Reading a binding site through predicted mutations: a small binder against an IrrE-like domain

The target is an IrrE N-terminal-like domain-containing protein from Micrococcales, and the site on it poses a mixed chemical problem. An exposed strand offers backbone groups that want hydrogen-bonding partners. Around it lie greasy patches that want to be covered, and between those patches sit acidic side chains, a few arginines and a pair of histidines. A binder has to pair with the strand, bury the greasy parts and meet each charge with a suitable partner, all at once.

The structures and the binding effects described here are all computed; nothing has been measured.

Target sequence: MSYSPWKDAEVRHPHLDIERCDIAPARGVWVRSENMILIDENLDRPWRRATLAHELAHVDLGHVSLVEGYFARRVEREADMLAARRLLGNVDVIADAVAAYPGDTAAVADQLDVPVEVLVRRVEKMHPRDRAKIEARVLRSAG

The binder is a 63-residue miniprotein: a helix, a short strand, a long acidic loop and a second helix.

Starting binder sequence: PSKKGRALLEYAAENGYMISWPDDDDDDDDDDDDDDDDDDDDEARMLLRVILNIERYLRRRSQ

Predicted complex (target, then binder):
């Protein structure tokens, strides 16, 4: 039911190697020359999922390695936004989680199996129509 | 970044290593034009460690 970045990669990028190894303090690396993504083996499950979705977003958006600067930050935000939309694409699932744990953002993120940061990012940029769906669902549970 | 950190970033870019770090929380941009100098050595050491671990993994994989 929930988005799996591993299954997504298997279908859309079958030649991309995805491996875990110790790369702390980095969370992930896209090694473009080897067609490989490395995910830090020390991450918990929500962060492993979020990190792979983030790296797949770089792959899908056609980003290239940047040394640093304004474009690097914009590239990262673009990848973060796409990853958040994929991880939390089903507004009804978000709404059920919020209704189950009203006012408890950490518990909502845990139920959705994402880091709180991803949940916040998704909600802050959510279309008002979708936000209204969540509010209506929460009101039905309260009343 | 320091001279060492910039050289390492250029090395990563040349080899196609696109590295994702934990975020700092926010955004602020206190735009201080004072650059601290280089106690960016800690950042360079972290970057070097990550590059070396990538390359260690790639060597093991090719064996």

In the starting model, binder strand residues Met18 and Ser20 pair through their backbones with target residues Trp30, Arg27 and Gly28. Binder Tyr17 and Ile19 lie against target Val31 and Val29. On the second helix, Ile54, Tyr57 and Leu58 cover a patch that includes target Met36 and Leu38, while Arg61 sits among acidic residues. Each candidate below changes the working design, meaning the best so far. A candidate predicted to be better replaces it; otherwise all of its mutations are dropped.

The first candidate is Pro22Glu+Arg61His. Pro22, in the loop after the binder's strand, rests against target Arg27. Arg61, near the end of the second helix, forms salt bridges with target Asp17 and Glu34 and lies along Met36. The doubly mutated binder is predicted to bind the target less readily, so the working design stays. Glu22 gains a salt bridge with Arg27, but His61 holds no lasting contact. A likely reason is the loss of arginine's long, positive side chain between two acids.

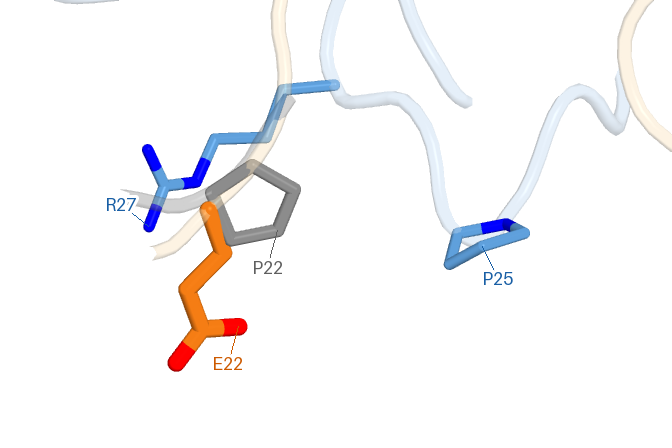
Pro22Glu beside target Pro25 and Arg27, with the old side chain gray, the new one orange and the target blue. Here and below, any dashes link polar atoms that lie close in one sampled model; the text counts only contacts that most of the models share.

Next comes Tyr17Phe+Asn53Phe+Leu58Val. Tyr17, on the strand, covers target Val31. Asn53, on the second helix, hydrogen-bonds to the backbone of target Asp22, and Leu58, further along that helix, touches Glu34 and Met36. For this triple mutant the predicted affinity goes down, and by a large margin; the working design is kept. The model no longer places the binder reliably, so the new contacts cannot be read. Three contact residues change together, and the blame cannot be divided among them.

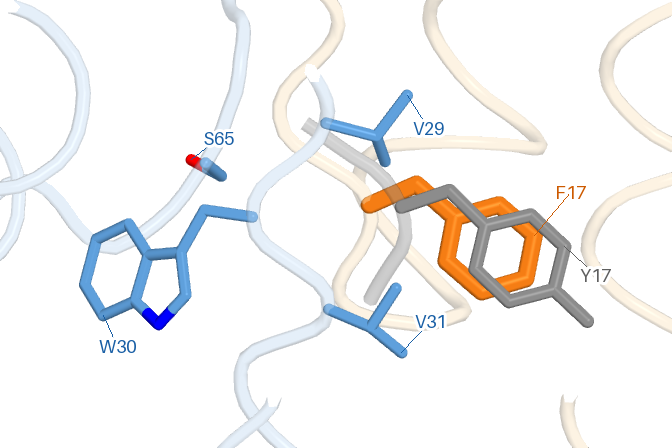
Tyr17Phe shown with target Val29, Trp30, Val31 and Ser65.

The next candidate is Leu9Arg+Asp25Ser. Leu9, on the first helix, lies against target Val67. Asp25, in the long acidic loop, touches nothing on the target. The variant's predicted grip on the target is tighter than before, and it becomes the working design. Yet neither Arg9 nor Ser25 settles into a steady contact, and the first helix even loses some of its touches on Val67 and Glu68. The modelled contacts do not explain this gain.

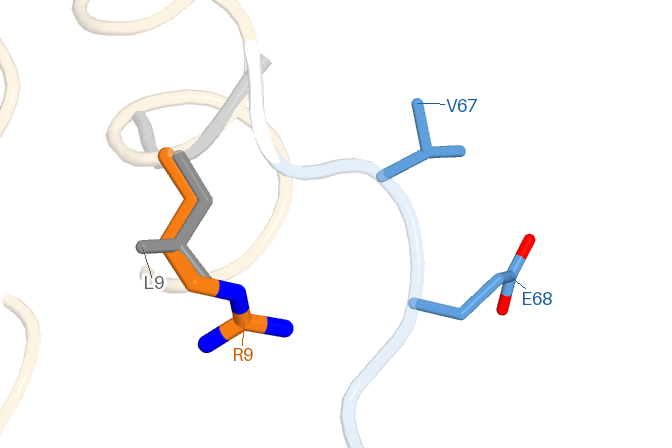
Leu9Arg shown with target Val67 and Glu68.

On that background comes Ser20Thr+Trp21Met+Asp28Thr. Ser20, on the strand, pairs through its backbone with target Arg27 and Gly28, and its hydroxyl hydrogen-bonds to Glu55. Trp21, just after it, covers Pro25 and Ala26. Asp28, in the acidic loop, makes no contact. Set against the working design, this variant is a stronger predicted binder and takes its place. Thr20 keeps the backbone pairing and the bond to Glu55, and adds contact and a hydrogen bond with His54. Met21 covers the same two residues as the tryptophan did, and Thr28 touches nothing. The extra methyl group of threonine, with its hydroxyl retained, may help, though the three mutations are not separated.

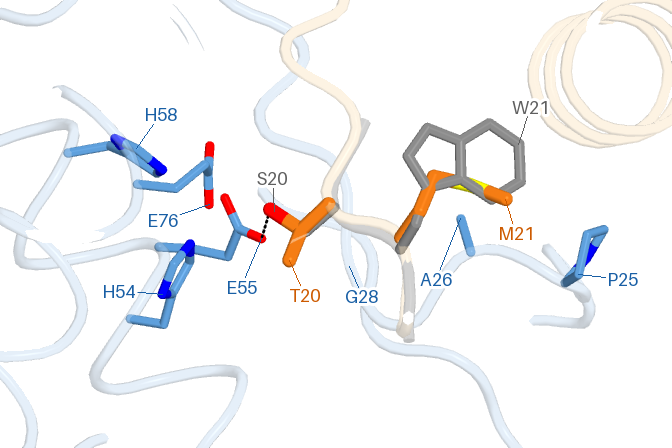
Ser20Thr and Trp21Met shown with target Pro25, Ala26, Gly28, His54, Glu55, His58 and Glu76.

The following candidate is Arg6Tyr+Thr20Ile. Arg6, on the first helix, only grazes target Val67. Thr20 holds the backbone pairing and the hydrogen bonds to His54 and Glu55 just described. Together these mutations seem to hurt predicted binding badly, and the working design stands. Tyr6 finds no steady contact. Ile20 keeps the backbone pairing and still lies against Gly28, His54 and Glu55, but has no side-chain hydrogen bonds. Placing a purely greasy side chain beside polar partners is a plausible part of the cost.

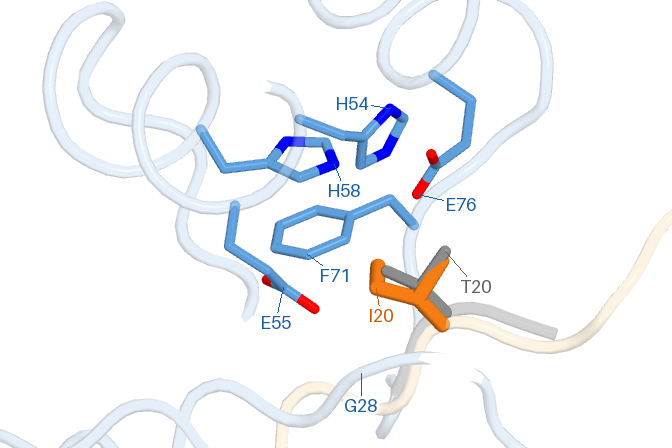
Thr20Ile shown with target Gly28, His54, Glu55, His58, Phe71 and Glu76.

Tyr17Phe+Ile54Met is next. Tyr17 covers target Val31, and its backbone now also hydrogen-bonds to Ser65. Ile54, on the second helix, sits against Val29 and Leu38. Predicted affinity for the target after this pair of mutations is greatly reduced, and neither is carried forward. The complex again has no dependable modelled arrangement. Both residues belong to the greasy core of the interface, but the model cannot show which change matters more.

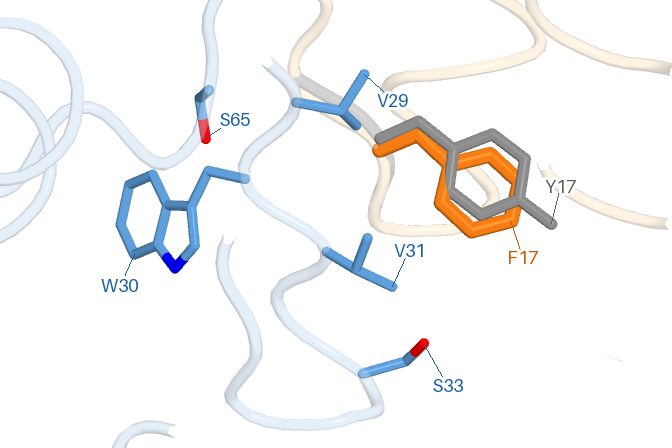
Tyr17Phe shown with target Val29, Trp30, Val31, Ser33 and Ser65.

Now consider Met18Leu+Thr20His+Pro22Tyr. Met18 pairs through its backbone with target Trp30, and its side chain reaches Trp30, His58, His63 and Val64. Thr20 and Pro22 hold their contacts with Gly28, His54 and Glu55, and with Arg27. The binder with all three is predicted to bind less readily, so the working design remains. Leu18 keeps the backbone pairing but gives up both histidines for Leu66. His20 turns to Glu76 and abandons its strand pairing with Arg27 and Gly28, while Tyr22 still touches Arg27. The lost pairing at position 20 is a likely contributor.

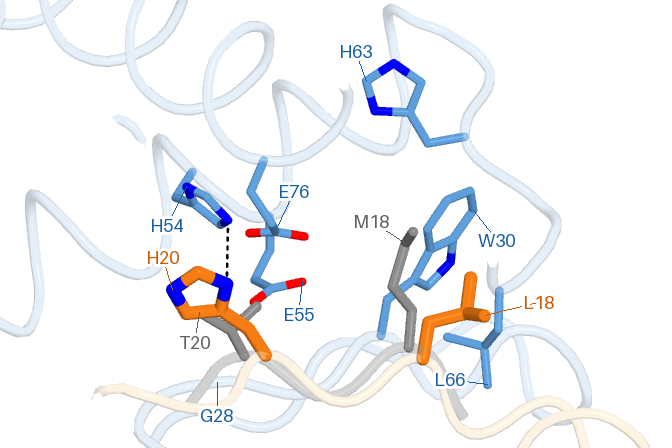
Met18Leu and Thr20His shown with target Gly28, Trp30, His54, Glu55, His63, Leu66 and Glu76.

Tyr17Leu+Asp26Asn+Ile54Phe follows. Tyr17 has its contact with target Val31 and its backbone bond to Ser65. Asp26, in the acidic loop, comes only marginally near Arg77, and Ile54 covers Val29 and Leu38. The predicted affinity goes down steeply, and the working design is unchanged. No trustworthy placement emerges, so the new side chains cannot be assigned contacts. Leucine lacks tyrosine's aromatic ring and phenylalanine is bulkier than isoleucine; either difference could matter.

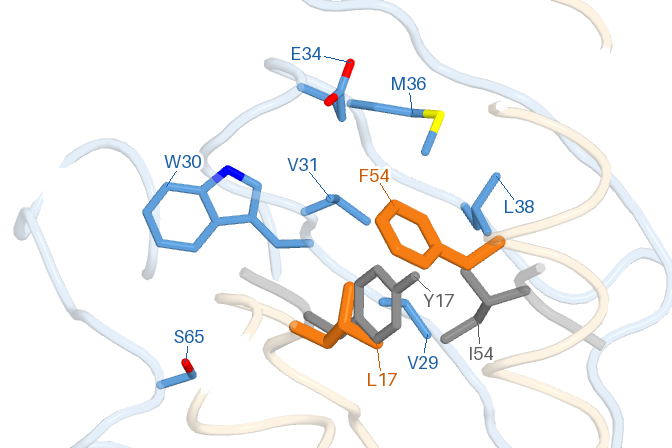
Tyr17Leu and Ile54Phe shown with target Val29, Trp30, Val31, Glu34, Met36, Leu38 and Ser65.

The next candidate is Ile19Leu+Arg61Thr. Ile19, on the strand, lies against target Val29. Arg61 forms salt bridges with Asp17 and Glu19 and runs along Met36. The variant's predicted grip on the target is far looser than before, and both mutations are dropped. Leu19 still touches Val29, whereas Thr61 touches nothing steadily. As with histidine at this position, the arginine's salt bridges disappear, which probably accounts for part of the loss.

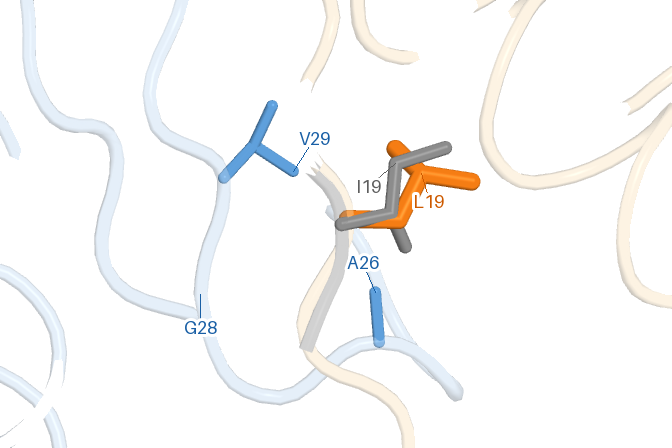
Ile19Leu shown with target Ala26, Gly28 and Val29.

Gly16Asn+Tyr57Phe comes next. Gly16, in the turn before the strand, pairs backbone to backbone with target Arg32. Tyr57, on the second helix, covers Glu19, Cys21, Met36 and Leu38. Set against the working design, this variant is a roughly equivalent predicted binder, and the working design is retained. Asn16 keeps the pairing and adds a hydrogen bond to Arg32. Phe57 keeps all four contacts, which suggests that the aromatic ring does more here than the hydroxyl.

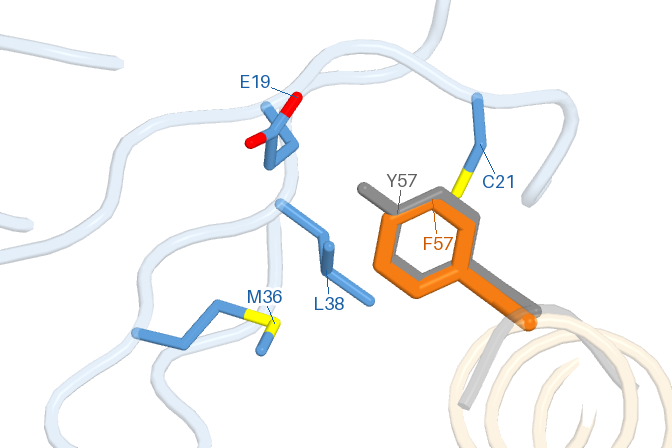
Tyr57Phe shown with target Glu19, Cys21, Met36 and Leu38.

Then comes Arg49Tyr+Leu58Ala. Arg49, near the start of the second helix, rests against target Pro25, and Leu58 covers Met36. These mutations seem to hurt predicted binding severely, and the working design stays in place. Neither Tyr49 nor Ala58 makes a steady contact. Alanine is much smaller than leucine, so an uncovered Met36 is one probable cost, with the share due to Arg49 unknown.

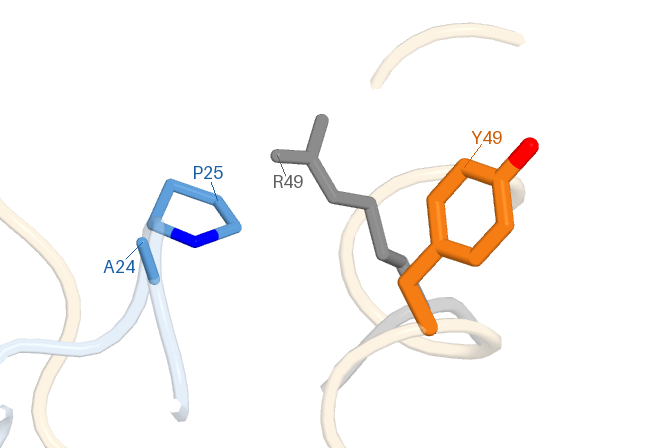
Arg49Tyr shown with target Ala24 and Pro25.

The next pair is Tyr17Ile+Arg61His. Tyr17 lies over target Val31 and bonds through its backbone to Ser65, while Arg61 has its salt bridges with Asp17 and Glu19 and its contact with Met36. Predicted affinity after the two mutations is strongly reduced, and neither is kept. The modelled complex is too uncertain to give new contacts. The pair removes an aromatic ring and an arginine together, so their effects stay entangled.

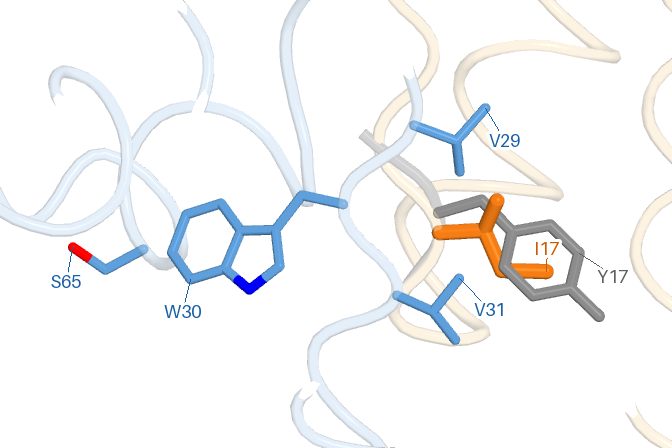
Tyr17Ile shown with target Val29, Trp30, Val31 and Ser65.

Thr20Asp+Pro22Asp+Arg56Tyr follows. Thr20 pairs with target Arg27 and Gly28 and hydrogen-bonds to His54 and Glu55. Pro22 touches Arg27, and Arg56, on the second helix, touches nothing. The mutated binder is predicted to bind the target much less readily, and the working design holds. Asp22 gains a salt bridge with Arg27 and a backbone pairing with Pro25, and Tyr56 stays idle. Asp20 keeps its strand pairing and its bond to His54 but now sits close to Glu55 and Glu76. Repulsion between these negative charges is a likely reason.

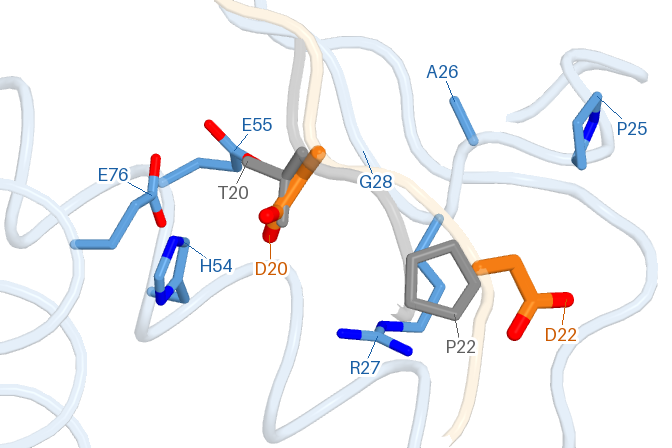
Thr20Asp and Pro22Asp shown with target Pro25, Ala26, Arg27, Gly28, His54, Glu55 and Glu76.

Next is Leu52Gln+Asn53Lys. Leu52, on the second helix, makes no contact with the target. Asn53, beside it, touches target Ile23 and hydrogen-bonds to the backbone of Ala24. For this pair the predicted affinity goes up, and the variant becomes the working design. Lys53 keeps both of those contacts and adds a salt bridge with Asp22. Gln52 still touches nothing. Arg9, inherited from an earlier candidate, now hydrogen-bonds to the backbone of Val67. A positive charge meeting Asp22 is the likeliest source of the gain.

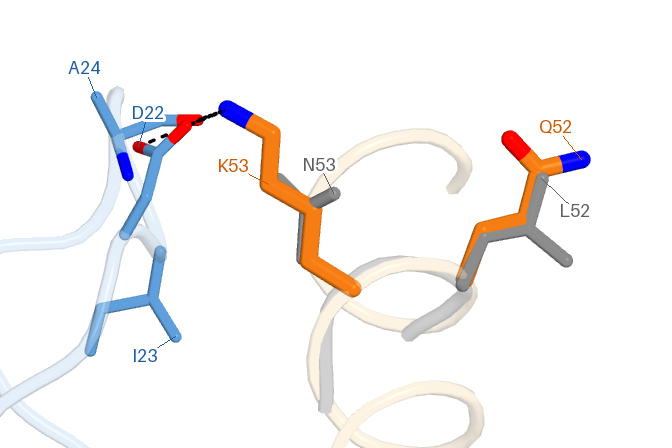
Asn53Lys and Leu52Gln shown with target Asp22, Ile23 and Ala24.

On the new background comes Asp27Ile+Val50Ala+Tyr57Lys. Asp27, in the acidic loop, has no contact. Val50, on the second helix, lies against target Pro25 and Ala26, and Tyr57 covers Glu19, Cys21, Met36 and Leu38. The variant's predicted grip is about as tight as before, and the working design is not replaced. Ile27 stays contactless, and Ala50 keeps only Ala26. Lys57 loses Met36 but forms a salt bridge with Glu19, a trade that may roughly balance.

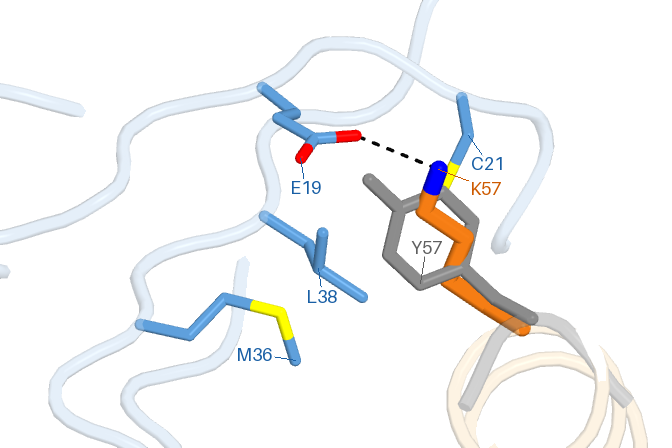
Tyr57Lys shown with target Glu19, Cys21, Met36 and Leu38.

Met18Lys+Asp26Glu is next. Met18 pairs with the backbone of target Trp30 and reaches Trp30, His58, His63 and Val64, while Asp26 has no steady contact. Set against the working design, this variant is predicted to be an equivalent binder, and the working design stays. Lys18 keeps the pairing, Trp30 and His58, loses His63 and Val64, and gains a salt bridge with Glu76. Glu26 just grazes Arg73. The new charge pair may offset the lost greasy contact.

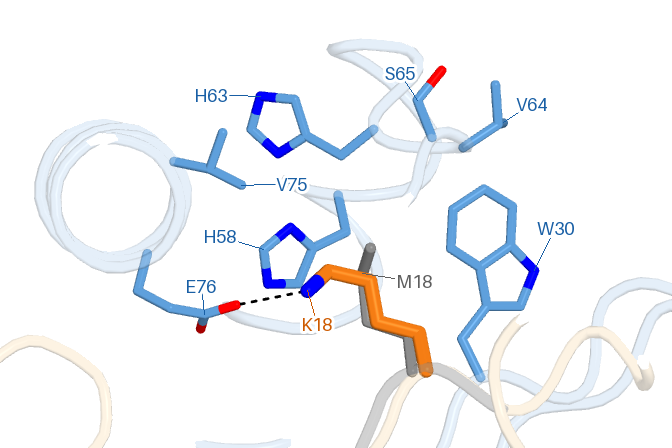
Met18Lys shown with target Trp30, His58, His63, Val64, Ser65, Val75 and Glu76.

The next candidate is Tyr17Phe+Lys53Asp. Tyr17 covers target Val31. Lys53 has its salt bridge with Asp22, its contact with Ile23 and its hydrogen bond to the backbone of Ala24. The two mutations together seem to hurt predicted binding, and the working design is kept. Phe17 still covers Val31, but Asp53 only skirts Asp22 and Ala24. Replacing a positive charge with a negative one beside an acid is the more visible problem, though a cost from Phe17 is not excluded.

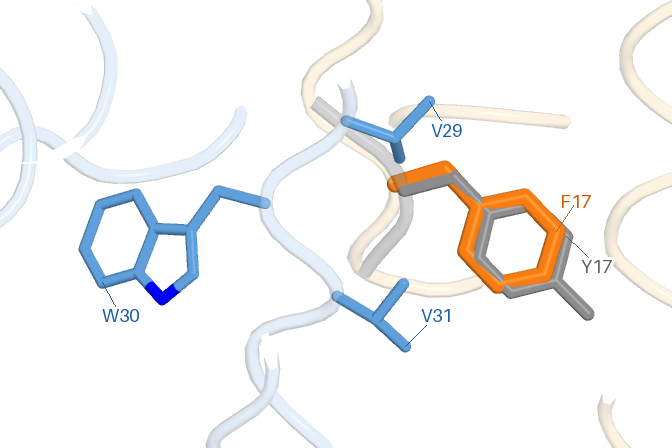
Tyr17Phe shown with target Val29, Trp30 and Val31.

Then comes Ile19Asn+Thr20Asn+Leu58Val. Ile19 lies against target Val29, Thr20 has its strand pairing and its bonds to His54 and Glu55, and Leu58 covers Met36. Predicted affinity after these mutations is greatly reduced, so the working design stands. The complex has no reliable modelled arrangement. Asparagine is polar where isoleucine met a greasy valine, which may contribute, but the other two changes are just as present.

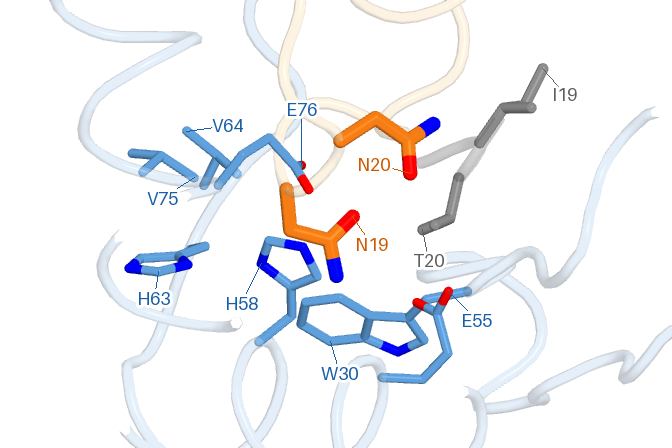
Thr20Asn and Ile19Asn, laid onto the earlier design's pose, with target Trp30, Glu55, His58, His63, Val64, Val75 and Glu76.

Arg6Asn+Tyr17Trp+Ile19Thr follows. Arg6, on the first helix, now forms a salt bridge with target Glu68. Tyr17 covers Val31, and Ile19 covers Val29. The triple mutant is predicted to bind the target far less readily, and its mutations are not carried forward. Its placement is too uncertain for contacts to be read. Asn6 lacks the charge to pair with Glu68, yet three contact residues change at once and no single cause can be named.

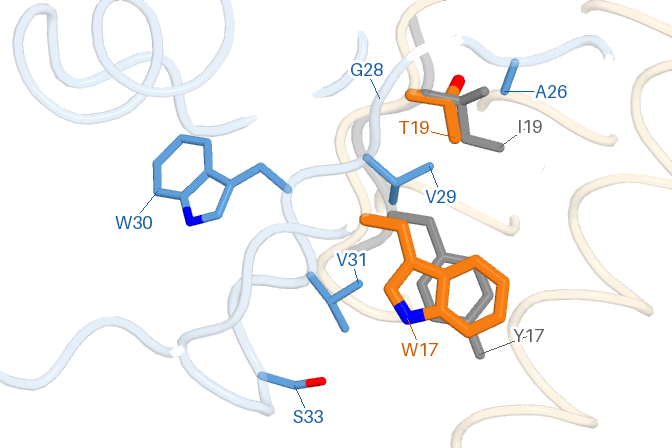
Tyr17Trp and Ile19Thr shown with target Ala26, Gly28, Val29, Trp30, Val31 and Ser33.

That was the last candidate. The overall best is the design carrying Leu9Arg, Ser20Thr, Trp21Met, Asp25Ser, Asp28Thr, Leu52Gln and Asn53Lys, and its predicted gain over the start is large.

Final binder sequence: PSKKGRALREYAAENGYMITMPDDSDDTDDDDDDDDDDDDDDEARMLLRVIQKIERYLRRRSQ

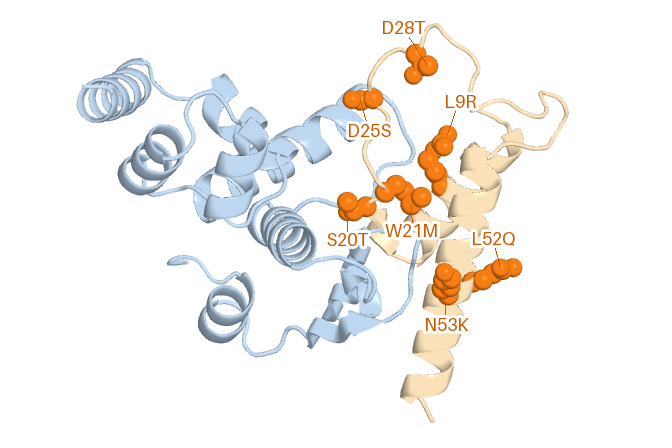
The whole final complex, with the target pale blue, the binder pale orange and the side chains that differ from the start as orange spheres.

What does this target want from a binder? The predictions favor a strand that pairs with target Arg27, Gly28 and Trp30 through binder positions 18 and 20. At position 20 they favor a small side chain with a hydroxyl, threonine above all, facing His54 and Glu55. Isoleucine, histidine, aspartate and asparagine there all belong to weaker predicted candidates, though always with other mutations.

Positions 17 and 19 are best left as tyrosine and isoleucine, over Val31 and Val29. Every candidate that changes either is predicted to be worse, even when the replacement is also greasy, but none tests the position alone. The same caution applies to Ile54 and Leu58 on the second helix, which cover greasy target residues, and to Pro22 near Arg27, where even an added salt bridge comes with weaker predicted binding.

Positive charge is favored where the target is acidic: arginine at 61 near Asp17 and Glu34, and lysine at 53 near Asp22. Arginines at 6 and 9 both reach Glu68 in the final model, although the gain that arrived with Arg9 had no clear contact behind it at first. Some positions look more forgiving. Tyr57 may become phenylalanine or lysine, Met18 lysine and Gly16 asparagine with little predicted change, at least in the combinations tried.

What the predictions advise against is negative charge near Asp22, Glu55 or Glu76, loss of the strand pairing, and shortening the side chains that cover Met36 or reach the acids.